# Shaping a minibinder against an RsmD-family RNA methyltransferase

The target is an RsmD-family RNA methyltransferase from Chloracidobacterium, possibly a single domain of the protein.

Target sequence: MRVIAGIHKGRRLRSEPGLRVRPTSDRLRETLFNILAPRIGDKTFLDLCAGSGAVGIEALSRGAARATFVEHSRRALVALMENLARCGIGEEAEVVQRDAVSAVKQFIQVGRRFDLIFCDPPYASPLYDPLFELLGTQPLLDEDGWFIVEHHAKHAVVETIGDLRRFRAVQQGESTLSFFSRW

The starting binder, 67 residues long: MSEEIREEREEAIEQYINFYKFLIRQLKNPDLSEDMIEIALIAFVEQSIRFREKMEELLERDEEDRR

Predicted complex (target, then binder):
């Protein structure tokens, strides 16, 4: 696995030992950031299920000003920290050891806002409903921001989440990226 | 020292400084967990080893270039 484009292009990234059911592939990550290209520059990026950090690191490589990596697994966090070091990423990264719902609640409580939010929970994760409720009813996503969910292609995802409406879906293999913005 | 080796040395030092600033900020995080303390120590050790290895590589190349 490696950084695909930008200032860190070609840097090799360590994967978390062990299996994820549906890790974001290099191809899907390329598709995501090609779509995000007009919007990523100098923006804040939140990676809610960061794993080893491939998505958030790609965001920084492509010009995001800051990336926040939320991950609760110790093994994943070790890989994430190593990958940040391999890229020489420093103050532009923030790492938060929490589950995604707890992290979002804290960000809301302290008034944080993000321009882009990405979420890739494990297949059939119980996190979908609580995260969607918070994102649709609480001020976390910036007014012009996008929320992106990676999900299994066979899972139906609602067209709206509170104040957010899905405006694009891109299927690639068994995965779909669903894009939401404020109505 | 060749210009190429000097530039690589400066880049390596800057990358180390940038990453160590990140580690310091992580340790100052008010939500710091015990796991994150240990993870930061692991990252510090691993990155310090890489830094030393890079400095040794550059020294060896410089010595070969001077012969």
């Amino acid at each position: 696995m490696r950084v695909i484009a930008g200032i860190h292009k070609g840097r090799r990234l360590r994967s978390e030992p062990g299996l994820r059911v549906r890790p974001t592939s290099d191809r899907l990550r390329e598709t995501l950031f090609n779509i995000l290209a007009p919007r990523i520059g100098d923006k804040t990026f939140l990676d809610l299920c960061a794993g080893s950090g491939a998505v958030g690191i790609e965001a920084l490589s492509r010009g995001a000003a800051r990336a926040t990596f939320v991950e609760h697994s110790r093994r994943a966090l070790v890989a994430l920290m190593e990958n940040l070091a391999r890229c020489g990423i420093g103050e532009e990264a923030e790492v938060v050891q929490r589950d995604a719902v707890s992290a979002v609640k804290q960000f809301i409580q302290v008034g944080r806002r993000f321009d882009l939010i990405f979420c890739d929970p494990p297949y059939a994760s119980p996190l979908y409903d609580p995260l969607f409720e918070l994102l649709g009813t609480q001020p976390l996503l910036d007014e012009d921001g996008w929320f992106i969910v990676e999900h299994h292609a066979k899972h139906a995802v609602v067209e709206t989440i509170g104040d957010l409406r899905r405006f694009r879906a891109v299927q690639q293999g068994e995965s779909t990226l669903s894009f939401f913005s404020r109505w | 020292m060749s210009e190429e080796i000097r530039e690589e040395r400066e880049e390596a030092i800057e990358q180390y400084i940038n990453f160590y600033k990140f580690l310091i900020r992580q340790l100052k995080n008010p939500d710091l967990s015990e796991d994150m303390i240990e993870i930061a120590l692991i990252a510090f050790v691993e990155q310090s080893i890489r830094f030393r290895e890079k400095m040794e590589e550059l020294l060896e190349r410089d010595e070969e270039d001077r012969r």

The site comprises a target helix running from Arg74 to Cys87, the loop from Gly88 to Glu91 and a strand from Ala93 to Arg98, with Arg11, Arg14 and Arg66 nearby. The binder faces it with two helices and their connecting loop.

Every structure and outcome here comes from computer prediction, with no laboratory measurement behind it. Each round is compared with the parent, the best design so far, and replacements are always in the binder.

## Round 1

Q: Is the variant with tryptophan in place of Asp35 worth pursuing for binding?

A: No, it is predicted to bind worse. Asp35, in the second helix, rests against the target's Gln97 and hydrogen-bonds to it. The variant cannot be placed reliably on the target, but a bulky ring plausibly suits this polar contact poorly.

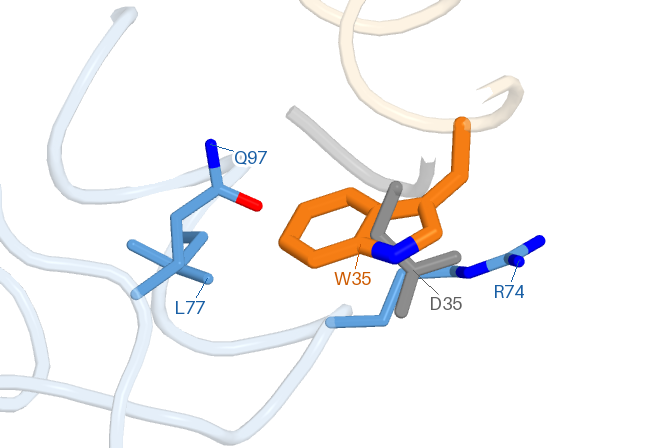
Tryptophan (new, orange) in place of Asp35 (old, gray), with target residues Arg74, Leu77 and Gln97 in blue. The close-ups each come from a single predicted structure, whose polar contacts are dashed; a bond that most other predictions lack is treated as absent in the text.

## Round 2

Q: Would you expect tryptophan in place of Phe19 to loosen the binder's hold?

A: Yes, the predicted hold loosens. Phe19, in the first helix, lies against the target's Leu84 and Ala85. No trustworthy arrangement emerges with tryptophan, whose larger ring may not fit there.

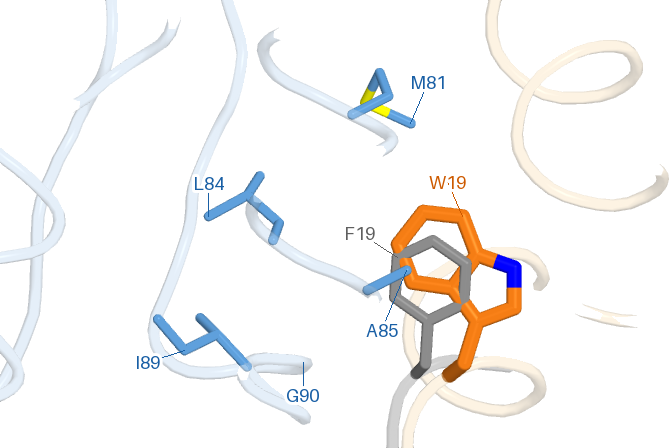
Tryptophan in place of Phe19, with the target's Met81, Leu84 and Ala85.

## Round 3

Q: Which binds more tightly, the parent or the variant with threonine in place of Ser33?

A: The variant, by prediction, and it becomes the parent. Both side chains hydrogen-bond from the binder's loop to the target's Gln97. Now the binder's Asp35 also touches the target's Arg74, and its Met36 reaches Met81. Threonine's extra methyl may steady the loop while preserving the hydroxyl.

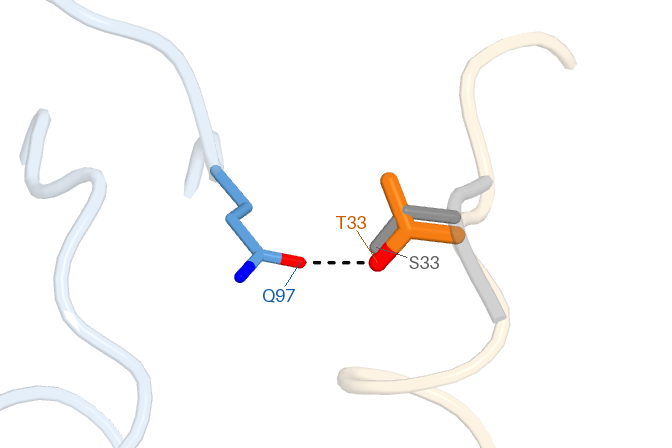
Threonine in place of Ser33, with the target's Gln97.

## Round 4

Q: True or false: with tyrosine in place of Ala40, the binder no longer binds as well as the parent.

A: True, it is predicted to bind far less well. Ala40, in the second helix, only grazes the target's Met81. Tyrosine presses against it, but the binder's Gln26, Asp31 and Asp35 lose contacts with the target's Val95, Arg98 and Gln97, respectively. In this parent, the ring may displace its neighbours from the strand.

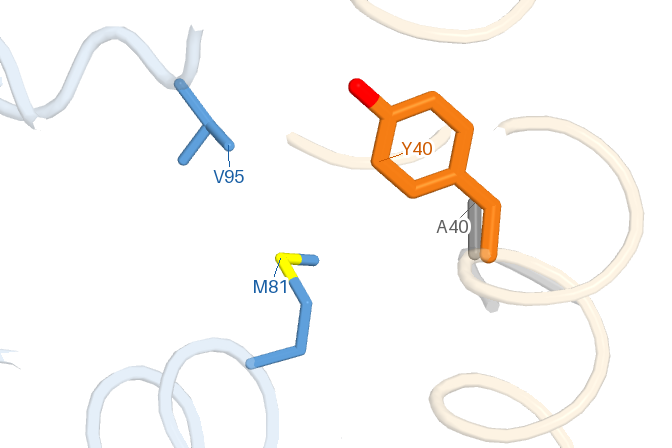
Tyrosine in place of Ala40, with the target's Met81 and Val95.

## Round 5

Q: Would tyrosine in place of Asp31 be a step backward?

A: Yes, predicted binding worsens. This loop residue trades a salt bridge with the target's Arg98 for contact with Val96, Gln106 and Phe107. Meanwhile, the binder's Phe19 loses the target's Leu84, and its Met36 loses Met81. Those more distant losses may outweigh the new contacts in this parent.

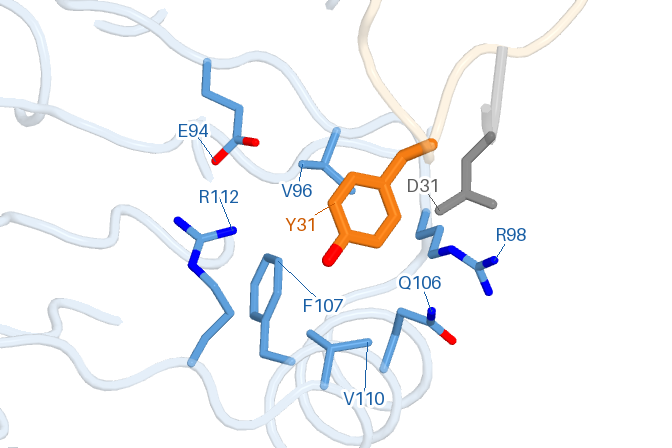
Tyrosine in place of Asp31, with the target's Val96, Arg98, Gln106 and Phe107.

## Round 6

Q: Is glutamate in place of Gln26 worth pursuing?

A: No, the modelled binding is weaker. Gln26, in the first helix, lies against the target's Val95 and hydrogen-bonds to its backbone, whereas glutamate only brushes the strand. Glutamate lacks the amide's hydrogen-bond donor and brings negative charge near the target's Glu94, and either could explain the loss.

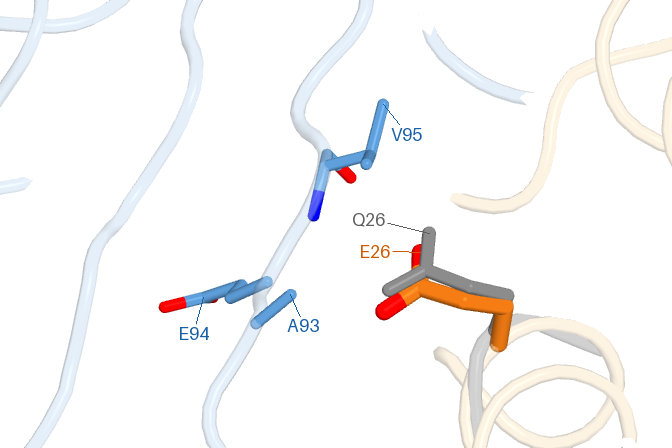
Glutamate in place of Gln26, with the target's Ala93, Glu94 and Val95.

## Round 7

Q: Would you expect phenylalanine in place of Asn18, histidine in place of Gln26 and methionine in place of Gln47 to loosen the hold?

A: Yes, the predicted hold is much looser. In the parent, Asn18 skims the target's Gly88 loop, Gln26 bonds to the Val95 backbone and Gln47, in the second helix, touches Ala85. The variant has no dependable modelled position, and the blame cannot be divided among the three replacements.

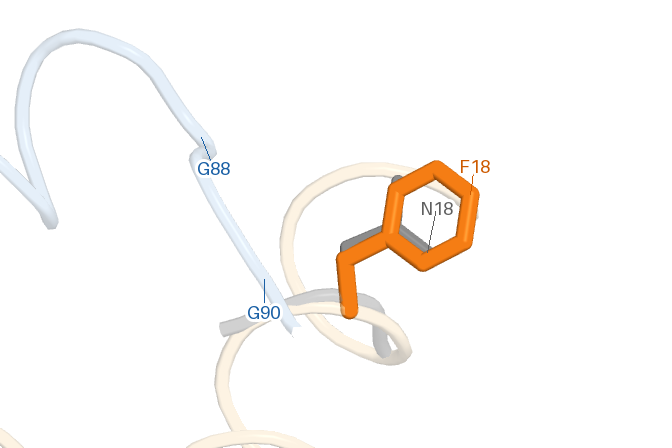
Phenylalanine in place of Asn18, with the variant laid onto the parent's pose near the target's Gly88 and Gly90.

## Round 8

Q: Which binds more tightly, the parent or the variant with methionine in place of Phe22?

A: The parent, by a wide predicted margin. From the first helix, Phe22 spans the target's Met81, Leu84, Gly90, Ala93 and Val95. Methionine keeps only Met81 and Gly90, and new hydrogen bonds from the binder's Asn18 do not compensate. A broad nonpolar ring seems to fill this patch better than a flexible chain.

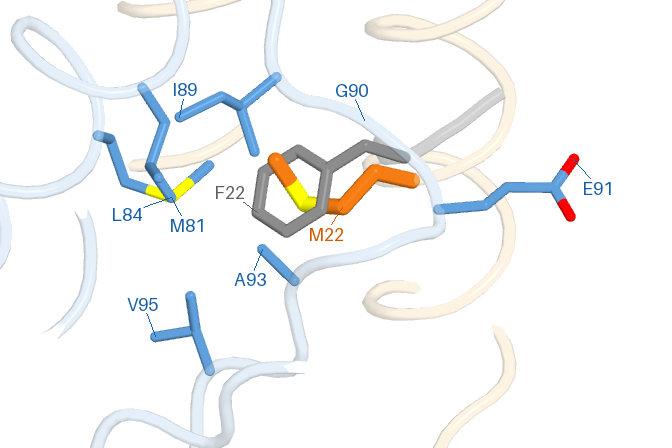
Methionine in place of Phe22, with the target's Met81, Leu84, Gly90, Ala93 and Val95.

## Round 9

Q: True or false: with glutamine in place of Asp35, the binder falls short of the parent.

A: True, it is predicted to bind less well. Glutamine still touches the target's Arg74 and Gln97 and keeps the hydrogen bond to the latter, but cannot form aspartate's salt bridge with Arg74. The binder's Met36 also loses two nonpolar contacts. Negative charge appears to matter at position 35.

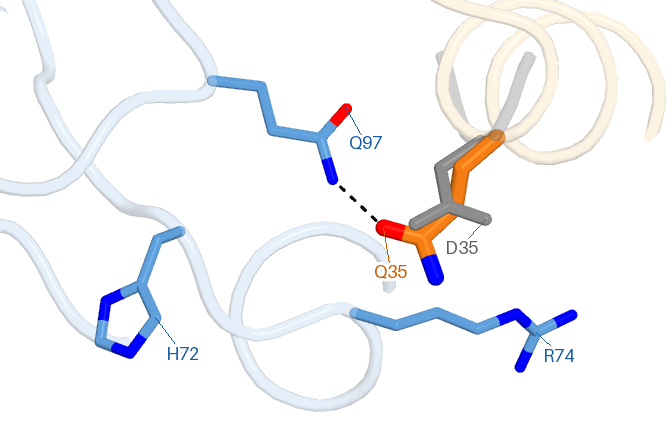
Glutamine in place of Asp35, with the target's Arg74 and Gln97.

## Round 10

Q: Would arginine in place of Phe22, tryptophan in place of Ile39 and tyrosine in place of Arg50 be a step backward?

A: Yes, predicted binding worsens sharply, and the complex cannot be modelled with confidence. In the parent's second helix, Ile39 sits against the target's Leu77, Val78 and Met81, and Arg50 pairs with Glu82. Putting a charge in Phe22's nonpolar patch is a plausible cause, but none of these replacements is tested alone.

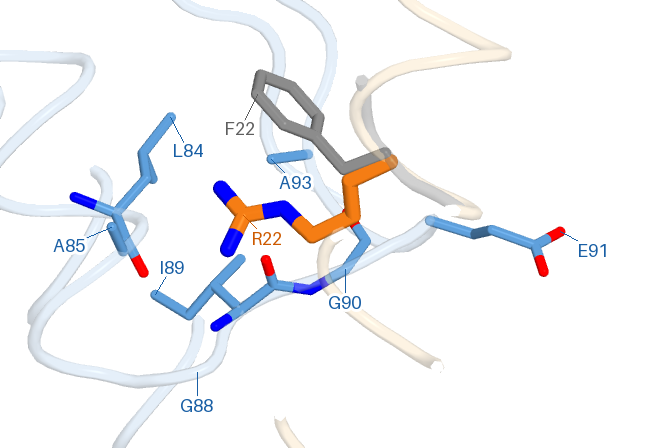
Arginine in place of Phe22, with the variant laid onto the parent's pose near the target's Leu84, Gly90 and Ala93.

## Round 11

Q: Is arginine in place of Gln15 worth pursuing?

A: Yes, it is predicted to bind better and becomes the parent. Gln15, in the first helix, touches only the target's Gly88, while arginine also reaches Cys87 and Arg11. The binder's Asn18 gains a hydrogen bond to the Gly88 backbone. The long side chain's extra contact apparently outweighs repulsion from the target's Arg11.

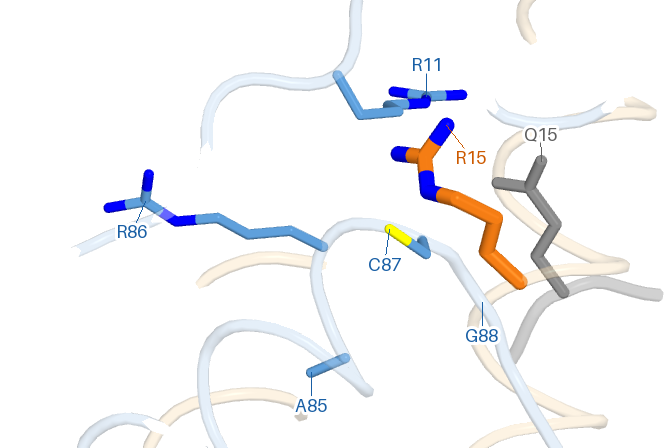
Arginine in place of Gln15, with the target's Arg11, Cys87 and Gly88.

## Round 12

Q: Would you expect asparagine in place of Gln26 to loosen the hold?

A: No, the predicted hold is about the same, so the parent stays. Asparagine no longer nestles against the target's Val95, but hydrogen-bonds to the backbone of both Val95 and Ala93. Taken with the glutamate result, this suggests that a neutral amide matters more here than length.

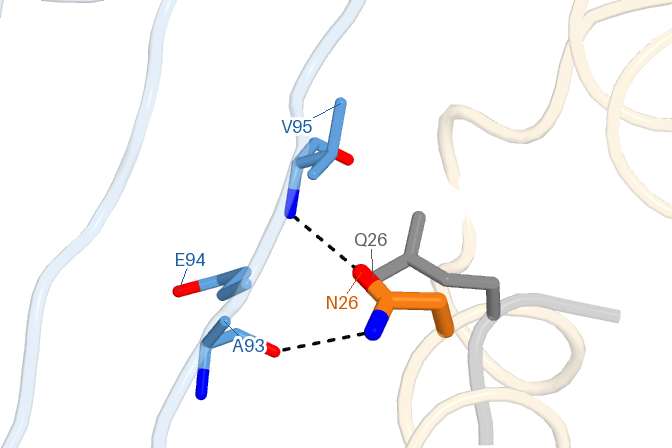
Asparagine in place of Gln26, with the target's Ala93, Glu94 and Val95.

## Round 13

Q: Which binds more tightly, the parent or the variant with leucine in place of Met36, glutamate in place of Ile42 and lysine in place of Glu46?

A: The variant is predicted to, and all three second-helix replacements carry forward. Leucine keeps the target's Leu77, Val95 and Gln97 but gives up Met81, which the binder's Ala40 and Ala43 now touch. Ile42 scarcely reaches the target, and glutamate makes no consistent contact. Lysine removes a like-charge pairing with the target's Glu82 but introduces one with Arg14. The helix may seat better overall, though no single replacement can take the credit.

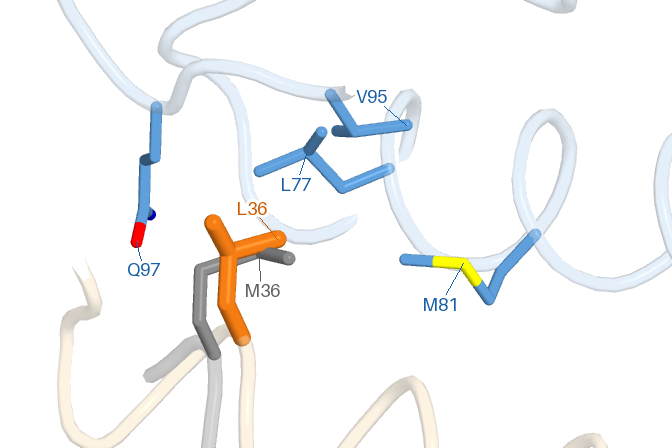
Leucine in place of Met36, with the target's Leu77, Met81, Val95 and Gln97.

## Round 14

Q: True or false: with histidine in place of Phe22, the binder no longer matches the parent.

A: True, its computed binding is weaker. Histidine touches the target's Gly90 and Ala93 and hydrogen-bonds to their backbones, but loses Met81, Leu84 and Val95. As with methionine, incomplete coverage of the nonpolar patch is the likely cost.

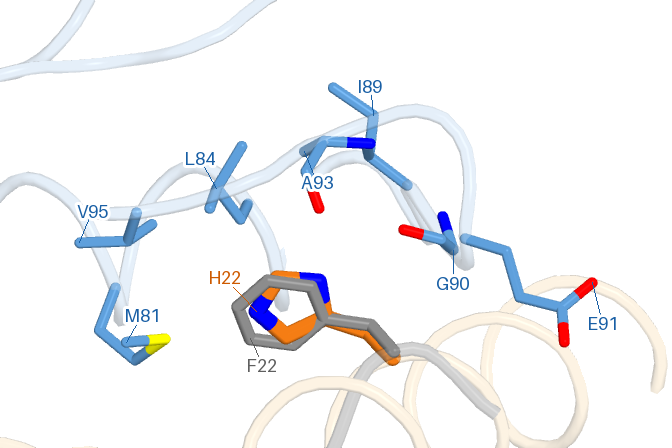
Histidine in place of Phe22, with the target's Met81, Leu84, Gly90, Ala93 and Val95.

## Round 15

Q: Would lysine in place of Arg25, tyrosine in place of Asp31 and tyrosine in place of Ala40 be a step backward?

A: No, by prediction it is more like standing still, and the parent stays. In the first helix, lysine still touches the target's Glu91, shedding both arginine's hydrogen bond to that backbone and its closeness to the positive Arg66. Tyr31 exchanges the bridge to the target's Arg98 for contacts around Val96 and Phe107 and a hydrogen bond to Arg112. Tyr40, like alanine, touches the target's Met81. Each tyrosine lowered predicted binding in an earlier parent, and the contacts do not settle why this combination is tolerated.

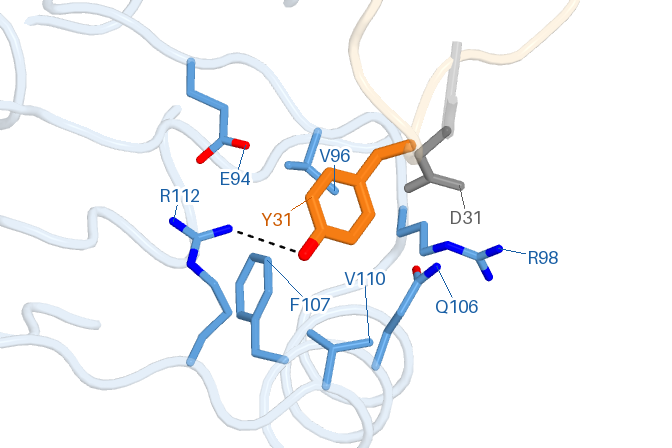
Tyrosine in place of Asp31, with the target's Val96, Arg98, Phe107 and Arg112.

## Round 16

Q: Is the variant with methionine in place of Arg15, serine in place of Asp35 and tyrosine in place of Ile39 worth pursuing?

A: No, it is predicted to bind far worse. Methionine keeps the target's Arg11 and Gly88 but loses Cys87. Serine gives up the salt bridge to Arg74 and the hydrogen bond to Gln97, and tyrosine loses Met81. The serine's losses fit earlier results at position 35, but any of the three could contribute.

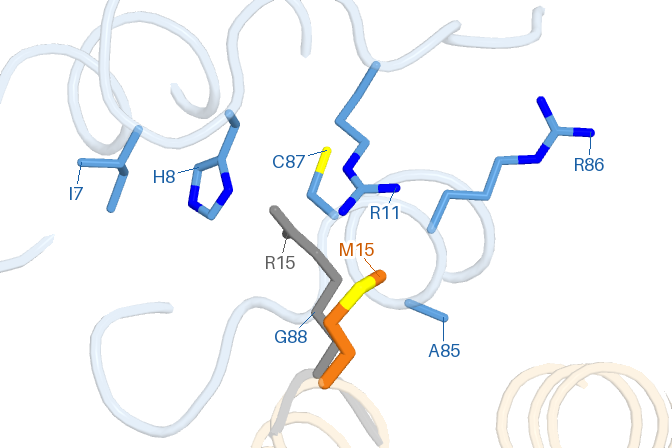
Methionine in place of Arg15, with the target's Arg11, Cys87 and Gly88.

## Round 17

Q: Would you expect valine in place of Arg15 to loosen the hold?

A: Yes, the predicted hold loosens greatly, and the binder shifts position. Valine meets the target's Arg86 instead of Arg11, Cys87 and Gly88. The binder's Glu11 loses its salt bridge with the target's Arg11, and its Phe19 leaves Leu84. A short, branched side chain probably lacks the reach to secure this end.

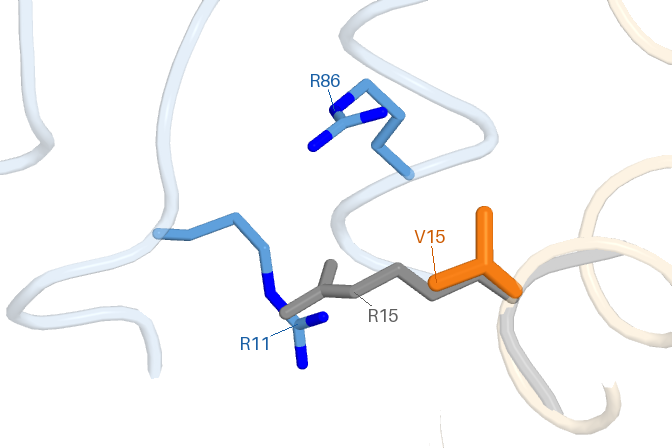
Valine in place of Arg15, with the old binder laid onto the new pose near the target's Arg11 and Arg86.

## Round 18

Q: Which binds more tightly, the current parent or the variant with tyrosine in place of Asp31 alone?

A: Neither; they look equivalent in the prediction, so aspartate stays. Tyrosine again sacrifices the bridge to the target's Arg98, and touches Glu94, Val96, Gln106 and Phe107. Unlike in round 5, the binder's Phe19 keeps its contact with the target's Leu84. The cost of this trade seems to depend on the rest of the binder.

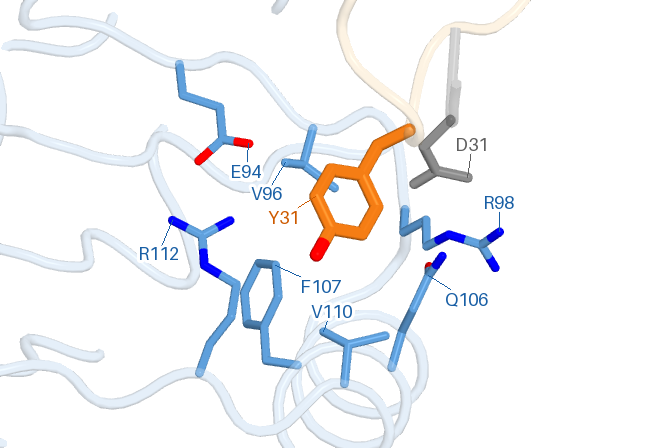
Tyrosine in place of Asp31, with the target's Glu94, Val96, Arg98, Gln106 and Phe107.

## What the target wants from a binder

The best design comes from round 13 and is predicted to bind far better than the start, with a confidently modelled interface. It carries arginine in place of Gln15, threonine in place of Ser33, leucine in place of Met36, glutamate in place of Ile42 and lysine in place of Glu46.

Its sequence: MSEEIREEREEAIERYINFYKFLIRQLKNPDLTEDLIEIALEAFVKQSIRFREKMEELLERDEEDRR

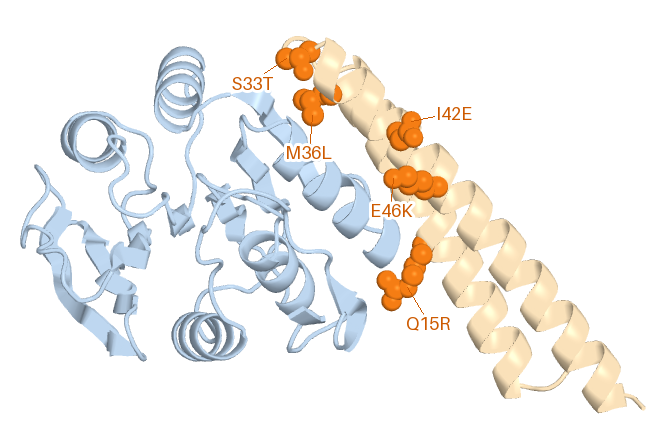
The whole final complex, with the target pale blue, the binder pale orange and side chains that differ from the start as orange spheres.

The predictions favor a nonpolar core, with the binder's Phe22 covering the patch between the target's Met81 and Val95, and Phe19 against Leu84 and Ala85. The binder's Leu36 and Ile39 extend this core over the target's Leu77, though neither position is tested alone.

Around the core, they favor a long arginine at binder position 15, a neutral amide at 26 for the target's strand backbone, threonine at 33 for Gln97, and aspartate at 35 for Arg74 and Gln97. Position 31 accepts aspartate or tyrosine in the best design.

They argue against a smaller or polar substitute for Phe22, tryptophan at 19, valine at 15, glutamate at 26 and removing the charge at 35. Tyrosine at 40 is risky, being tolerated only in one combination. New contacts are not enough to improve predicted binding when they come at the expense of the core or its polar anchors.